Interviewer: The target is the Rep endonuclease domain of the replication-associated protein from Maize streak virus genotype D.

Target sequence: LHRTANTFLTYPQCPEHPEIISQRIWDLVGRWNPLYIICAQEAHEDGNMHLHALIQTDKQVRTTDSRFFDIDGFHPNIQSAMSPNKVRDYILKEPLALFERGTF

Starting minibinder sequence: NEYEKLFKKMSPKKLMIRAAKLVISVARSGKPITKKDKEELRELLKALKKKIGDPKKMKLILMMLVNIARVYSPNPKELIKSIIEIYNEVMSQ

Structure prediction before any mutation:
């Protein structure tokens, strides 16, 4: 009765490529055994861009450090993904660039 | 020209998506960027400059396109150089 844990991350105004960011996230969560990541850039109508990631791990990521997921000075919004299928569908909607690793 | 008329009607979001798709396609081809693709990228960036105006956002768009070239191209140096040259031309007016 093992349950995977799902974390949804949003990096505002981040122009780095989803493959690079996904590799950093995968390494950061290594102790919780990452199983799947999808990462994509989203374009907004005002010309901003954000980077979204869904990372699935074997064990729930547990940290009191609000900066645990900071990458290259980009501080993400961190949420538990209650509906990972819906989060993944959101990430897949018209991305500027996309990267996936593992099996969803 | 045809690009100018088409892109005038497009939102910044659609223009950014089209620019990203263009650079991905060129990068994955492994071939030098063509004159036609350079003209399309130039006109996309011109349209984005007019619609967004904010140079910080334009720099983010440049960085995004460069990072796409770096990840997808087997020989990214020439493509990156072309992207930067076109960007600088557009931003200088």
């Amino acid at each position: 009765l093992h349950r995977t844990a799902n974390t949804f991350l949003t990096y505002p105004q981040c122009p780095e490529h989803p493959e690079i960011i996904s590799q950093r996230i995968w390494d950061l969560v290594g102790r919780w055994n990452p199983l799947y990541i999808i990462c994509a850039q989203e374009a907004h109508e005002d010309g901003n861009m954000h980077l979204h990631a869904l990372i699935q791990t074997d064990k729930q990521v547990r940290t009191t450090d609000s900066r645990f997921f900071d990458i290259d000075g980009f501080h993400p919004n961190i949420q538990s993904a209650m509906s990972p299928n819906k989060v993944r569908d959101y990430i897949l909607k018209e991305p500027l660039a996309l990267f996936e690793r593992g099996t969803f | 020209n045809e690009y100018e008329k088409l892109f005038k009607k497009m939102s910044p979001k659609k223009l950014m998506i089209r620019a990203a798709k263009l650079v991905i396609s060129v990068a994955r081809s492994g071939k030098p960027i063509t004159k036609k693709d350079k003209e399309e990228l130039r006109e996309l960036l011109k349209a984005l400059k007019k619609k967004i105006g904010d140079p910080k956002k334009m720099k983010l768009i440049l960085m995004m396109l460069v990072n796409i070239a770096r990840v997808y191209s087997p020989n990214p140096k020439e493509l990156i150089k072309s992207i930067i040259e076109i960007y600088n031309e557009v931003m200088s007016q």

Designer: Nothing here comes from an assay; all structures and effects on binding are a model's predictions.

Interviewer: What does p.Tyr3Leu/p.Ala20Ser/p.Lys38Ile do to the binder?

Designer: Predicted affinity is higher, and this becomes the current lead. In binder helix 2, Ala20 rests against target Leu96; serine keeps that contact and adds a hydrogen bond to Leu96's backbone. Binder positions 3 and 38 have no lasting target contact before or after, so the small hydroxyl is a plausible cause, though its effect is not isolated.

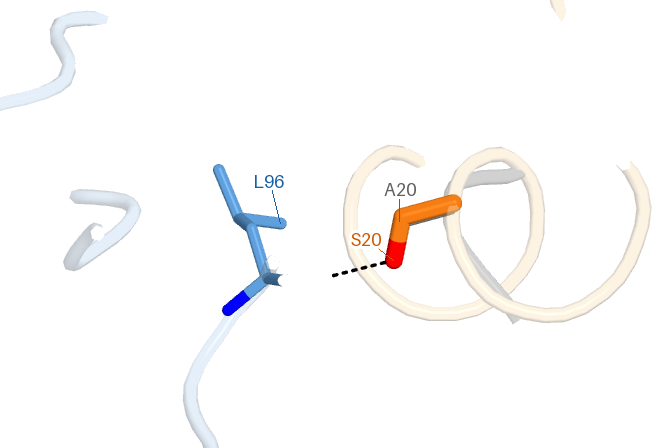
Substitution p.Ala20Ser beside target Leu96, with the old side chain gray, the new one orange and the target blue. Dashes in these pictures mark polar contacts in a single prediction; the description keeps to bonds found in a majority of the models.

Interviewer: What about p.Ile17His, also in helix 2?

Designer: Computed binding is about the same, so the lead stands. Like isoleucine, histidine lies against target Glu94 and Leu96, and it adds a hydrogen bond to Glu94's backbone. Binder Ser20 loses its packing against Leu96, which may offset the gain.

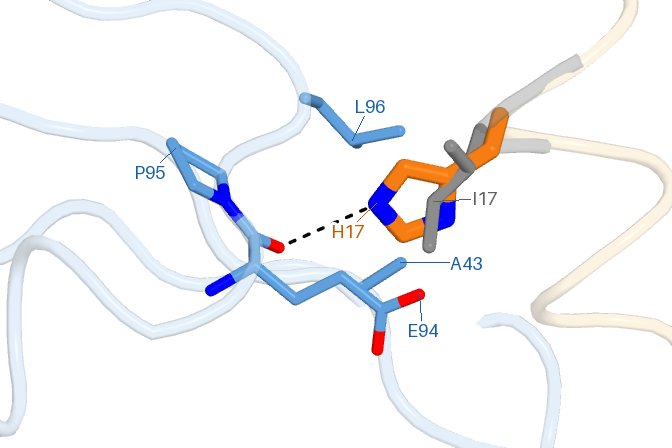
Substitution p.Ile17His with target Ala43, Glu94, Pro95 and Leu96.

Interviewer: How does p.Leu6Glu/p.Ile52Leu/p.Lys56Glu fare?

Designer: The modelled interaction gets weaker, and the design is dropped. Binder position 52, in helix 3, touches target Gly47 either way, while positions 6 and 56 never steadily engage the target. Yet binder Lys57 loses its salt bridge to target Asp46, and binder Ser20 its hydrogen bond. Added negative charge may be unwelcome near the target's acidic loop.

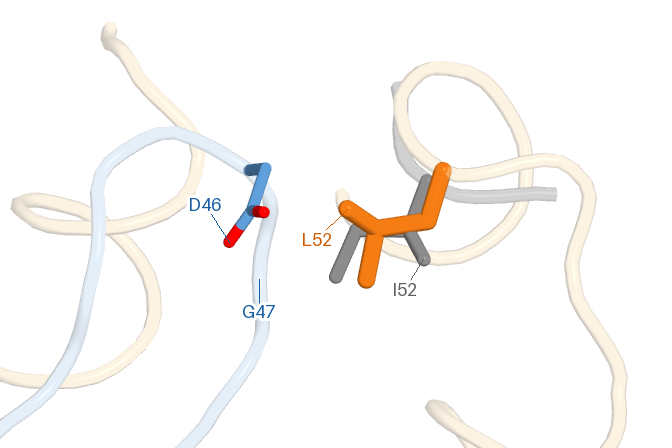
Substitution p.Ile52Leu near target Asp46 and Gly47.

Interviewer: And p.Ser20Glu/p.Val71Gln?

Designer: Predicted affinity is much lower, so neither is kept. Binder Glu20 hydrogen-bonds to the backbone of target Ala97 instead of Leu96. In binder helix 4, Gln71 retains valine's contact with target His17 and adds a hydrogen bond to Glu19. Meanwhile, binder Ser11 and Lys13 let go of target Glu45, suggesting that the longer side chains shift the binder's seating.

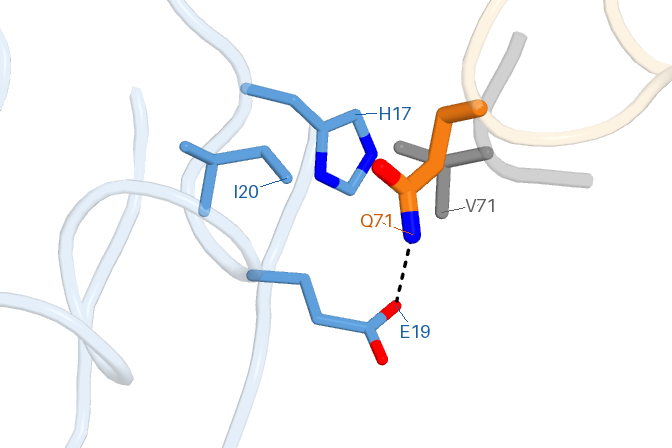
Substitution p.Val71Gln with target His17, Glu19 and Ile20.

Interviewer: What happens with p.Pro12His/p.Lys57Asn/p.Val71Thr?

Designer: The modelled interface deteriorates sharply, and the lead stays. Binder His12 trades proline's packing against target Glu45 for a hydrogen bond to His44's backbone. Binder Asn57 still bonds to the backbone of target Asp46 but, being uncharged, cannot form lysine's salt bridge. Binder Thr71 keeps target His17 and also reaches Glu19. Loosening around the acidic loop may explain the decline.

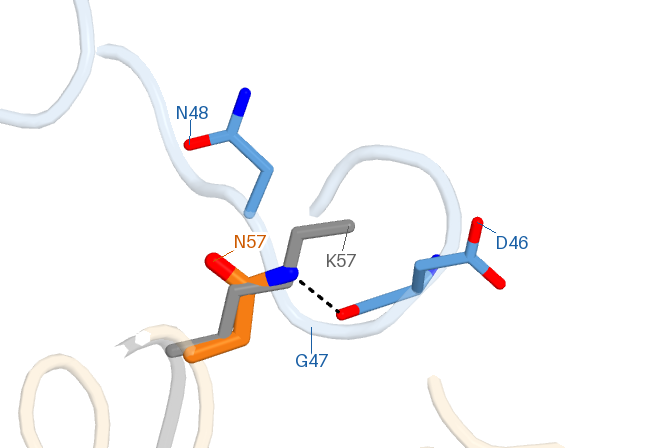
Substitution p.Lys57Asn beside target Asp46, Gly47 and Asn48.

Interviewer: What about p.Met64Phe/p.Ile68Thr, in helix 4?

Designer: Computed binding goes up, and both join the current lead. Where binder Met64 touches only target Met49, the phenyl ring spans Pro15, Gln41, Met49, Leu96 and Ala97. Binder Thr68 settles against target His17, which isoleucine only grazes. Fuller coverage of this largely hydrophobic patch probably helps, although either substitution could contribute.

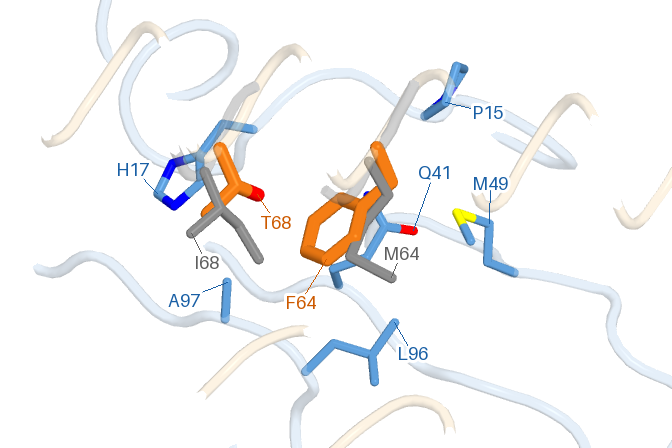
Substitutions p.Met64Phe/p.Ile68Thr with target Pro15, His17, Gln41, Met49, Leu96 and Ala97.

Interviewer: How does p.Pro12Asn/p.Lys13Ile/p.Ile52Ser compare?

Designer: Predicted affinity is lower, so it is set aside. Binder Asn12 adds hydrogen bonds to target Glu45, and binder Ser52 exchanges packing against target Gly47 for a bond to Asp46's backbone. Binder Ile13 loses lysine's salt bridge to target Glu94, though neighboring Lys14 takes it up. The new polar contacts may not repay the lost packing and the cost of shedding water.

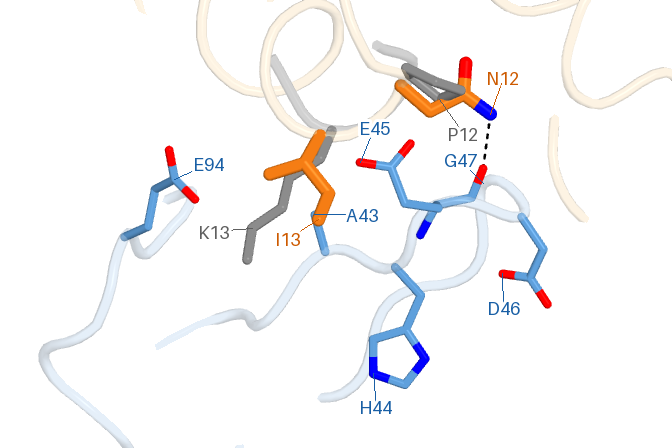
Substitutions p.Pro12Asn/p.Lys13Ile with target Ala43 through Gly47 and Glu94.

Interviewer: And p.Ile52Leu alone?

Designer: Computed binding holds level, and the lead keeps isoleucine. Both hydrophobic side chains cover target Gly47. This suggests that the glutamates at binder positions 6 and 56 account for the earlier decline, although the lead has since changed.

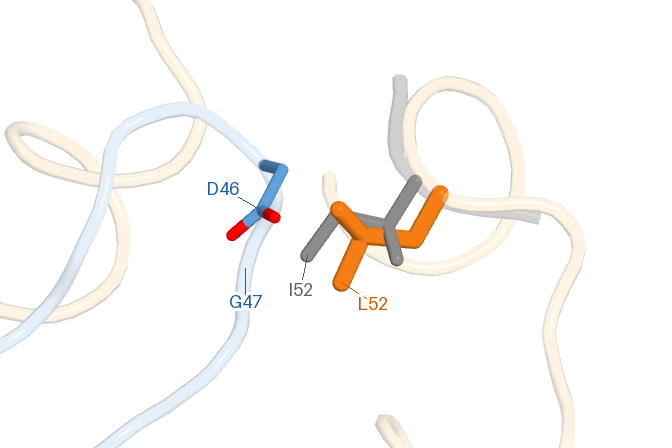
Substitution p.Ile52Leu beside target Asp46 and Gly47.

Interviewer: What does p.Ser11Arg/p.Leu60Tyr/p.Phe64Tyr do?

Designer: The modelled interaction weakens, and none carries forward. Binder Arg11 forms a salt bridge with target Glu45, which serine only brushes in this lead. Binder Tyr60 meets target Gln13 and Pro15, as leucine does. Binder Tyr64 bonds to the backbone of target Leu96 but loses Ala97, while binder Met16 comes off Leu96. Extra bulk, or a hydroxyl within the hydrophobic patch, may disturb the fit.

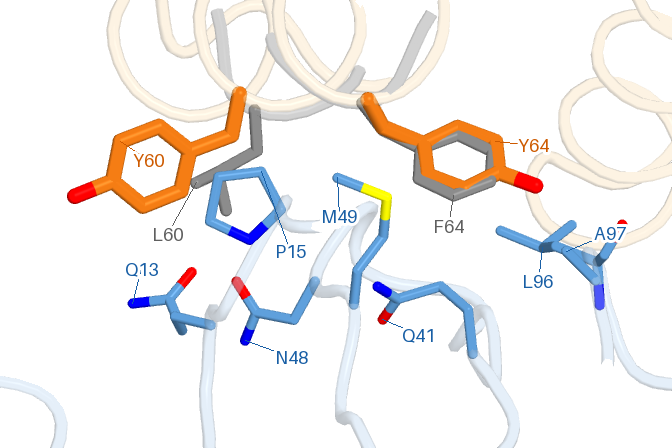
Substitutions p.Leu60Tyr/p.Phe64Tyr with target residues including Gln13, Pro15, Met49, Leu96 and Ala97.

Interviewer: What about p.Tyr72Glu?

Designer: The modelled interface improves, making this the current lead. In binder helix 4, tyrosine and glutamate both touch target His17 and hydrogen-bond to it, so those contacts alone do not explain the gain. A carboxylate may be the better partner for histidine. Elsewhere, binder Ser11 regains its bond to target Glu45, and binder Met16 its contact with target Met49.

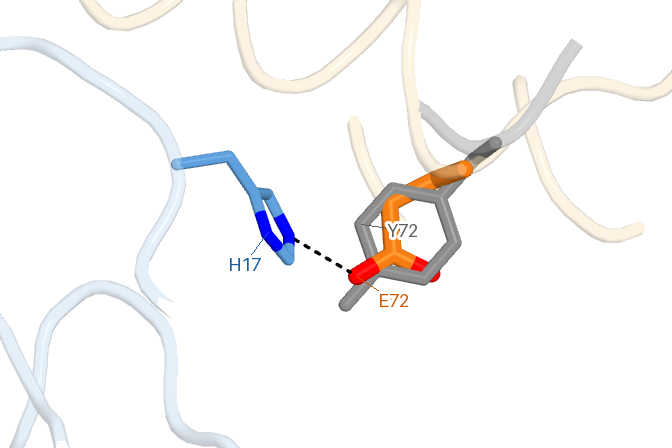
Substitution p.Tyr72Glu beside target His17.

Interviewer: How does p.Ile61Trp/p.Glu72Ser fare?

Designer: Computed binding goes down steeply, so the lead is unchanged. Binder Trp61 presses against target Met49 and Leu96, whereas isoleucine hardly reaches the target, and binder Met16 loses both those partners. The short Ser72 gives up glutamate's hydrogen bond to target His17. Crowding by the large ring, the lost bond, or both could be responsible.

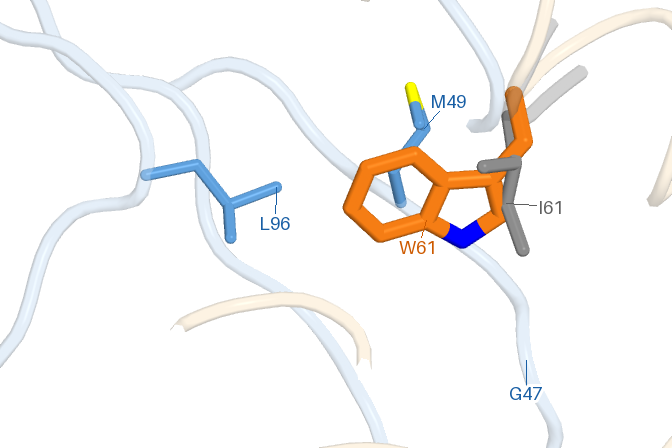
Substitution p.Ile61Trp with target Gly47, Met49 and Leu96.

Interviewer: And p.Pro12Asn by itself?

Designer: Predicted affinity is essentially unchanged, and proline stays. At the start of binder helix 2, asparagine keeps the contact with target Glu45 and adds hydrogen bonds, which proline cannot donate. Binder Lys13 loses its salt bridge to target Glu94, perhaps cancelling the benefit.

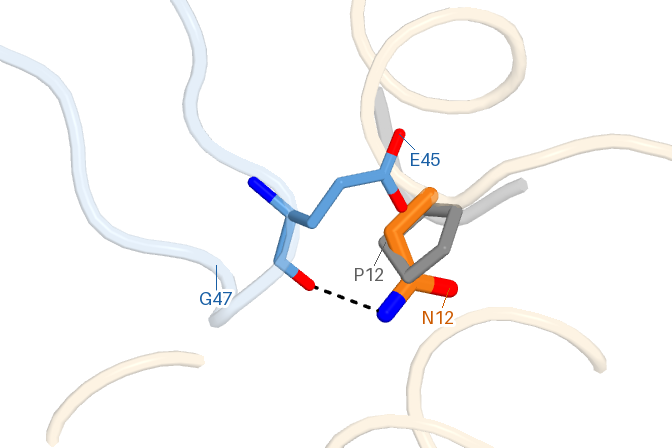
Substitution p.Pro12Asn near target Glu45 and Gly47.

Interviewer: What happens with p.Ser11Arg alone?

Designer: The modelled interaction is about as strong as before, so serine remains. This binder loop position swaps a hydrogen bond with target Glu45 for a salt bridge, apparently an even trade. That points toward the tyrosines as the trouble in the earlier design containing Arg11.

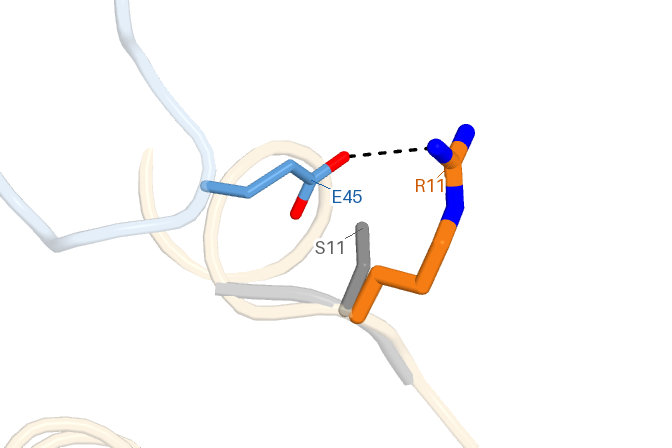
Substitution p.Ser11Arg beside target Glu45.

Interviewer: What about p.Phe64Met/p.Thr68Phe?

Designer: Computed binding hardly moves, and the lead stands. Binder Met64 gives up target Gln41 and Ala97, but binder Phe68 reaches both, plus Leu96, while keeping threonine's contact with target His17. A ring one helical turn along seems able to cover much of the same patch.

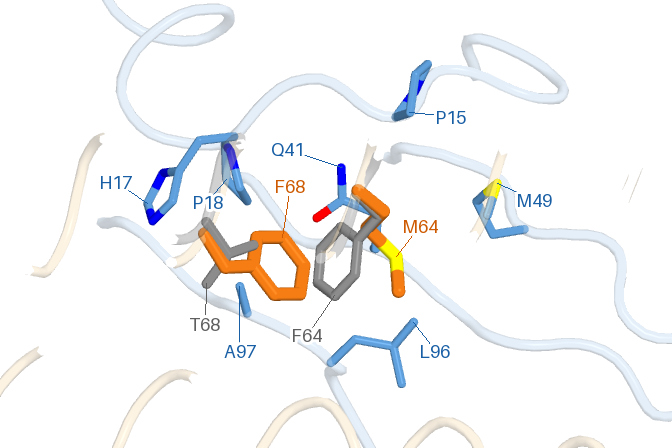
Substitutions p.Phe64Met/p.Thr68Phe with target residues including Pro15, His17, Gln41, Met49, Leu96 and Ala97.

Interviewer: Which design is best overall?

Designer: The one carrying p.Tyr3Leu/p.Ala20Ser/p.Lys38Ile/p.Met64Phe/p.Ile68Thr/p.Tyr72Glu. Its predicted affinity is much higher than the starting design's, and its interface is modelled with confidence.

Its sequence: NELEKLFKKMSPKKLMIRASKLVISVARSGKPITKKDIEELRELLKALKKKIGDPKKMKLILMFLVNTARVESPNPKELIKSIIEIYNEVMSQ

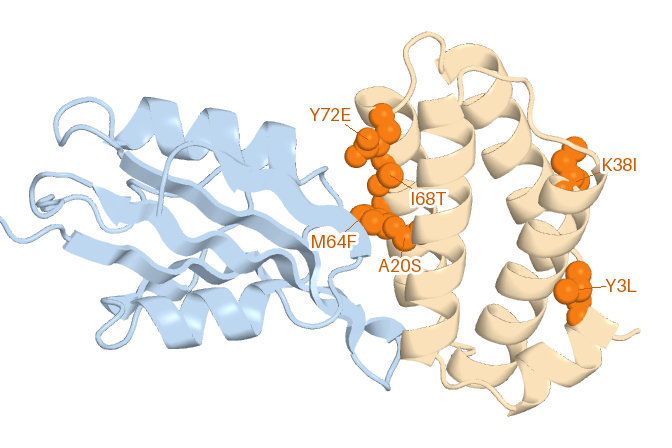
The whole complex, with the target pale blue, the binder pale orange and side chains that differ from the start as orange spheres.

Interviewer: So what does this target want from a binder?

Designer: The predictions favor hydrophobic coverage of target Pro15, Met49 and Leu96, supplied by binder Met16, Ile17, Leu60, Met63 and a phenylalanine at 64, or alternatively at 68. Around that center, they favor a small hydrogen-bonding serine at binder position 20 for target Leu96's backbone, glutamate at 72 for target His17, and isoleucine or leucine at 52 over target Gly47. Binder Lys13 and Lys57 supply positive charge for target Glu94 and Asp46, while binder positions 11 and 12 tolerate different ways of holding target Glu45.

Predicted affinity is lower in designs that remove those lysines, add glutamates at binder positions 6 and 56, lengthen 20 and 71, or introduce tyrosines at 60 and 64 or tryptophan at 61. Those warnings all come from combined substitutions, so individual blame is uncertain. Overall, the predictions favor adding contacts while preserving the existing fit, since an extra hydrogen bond or salt bridge often brings no computed gain.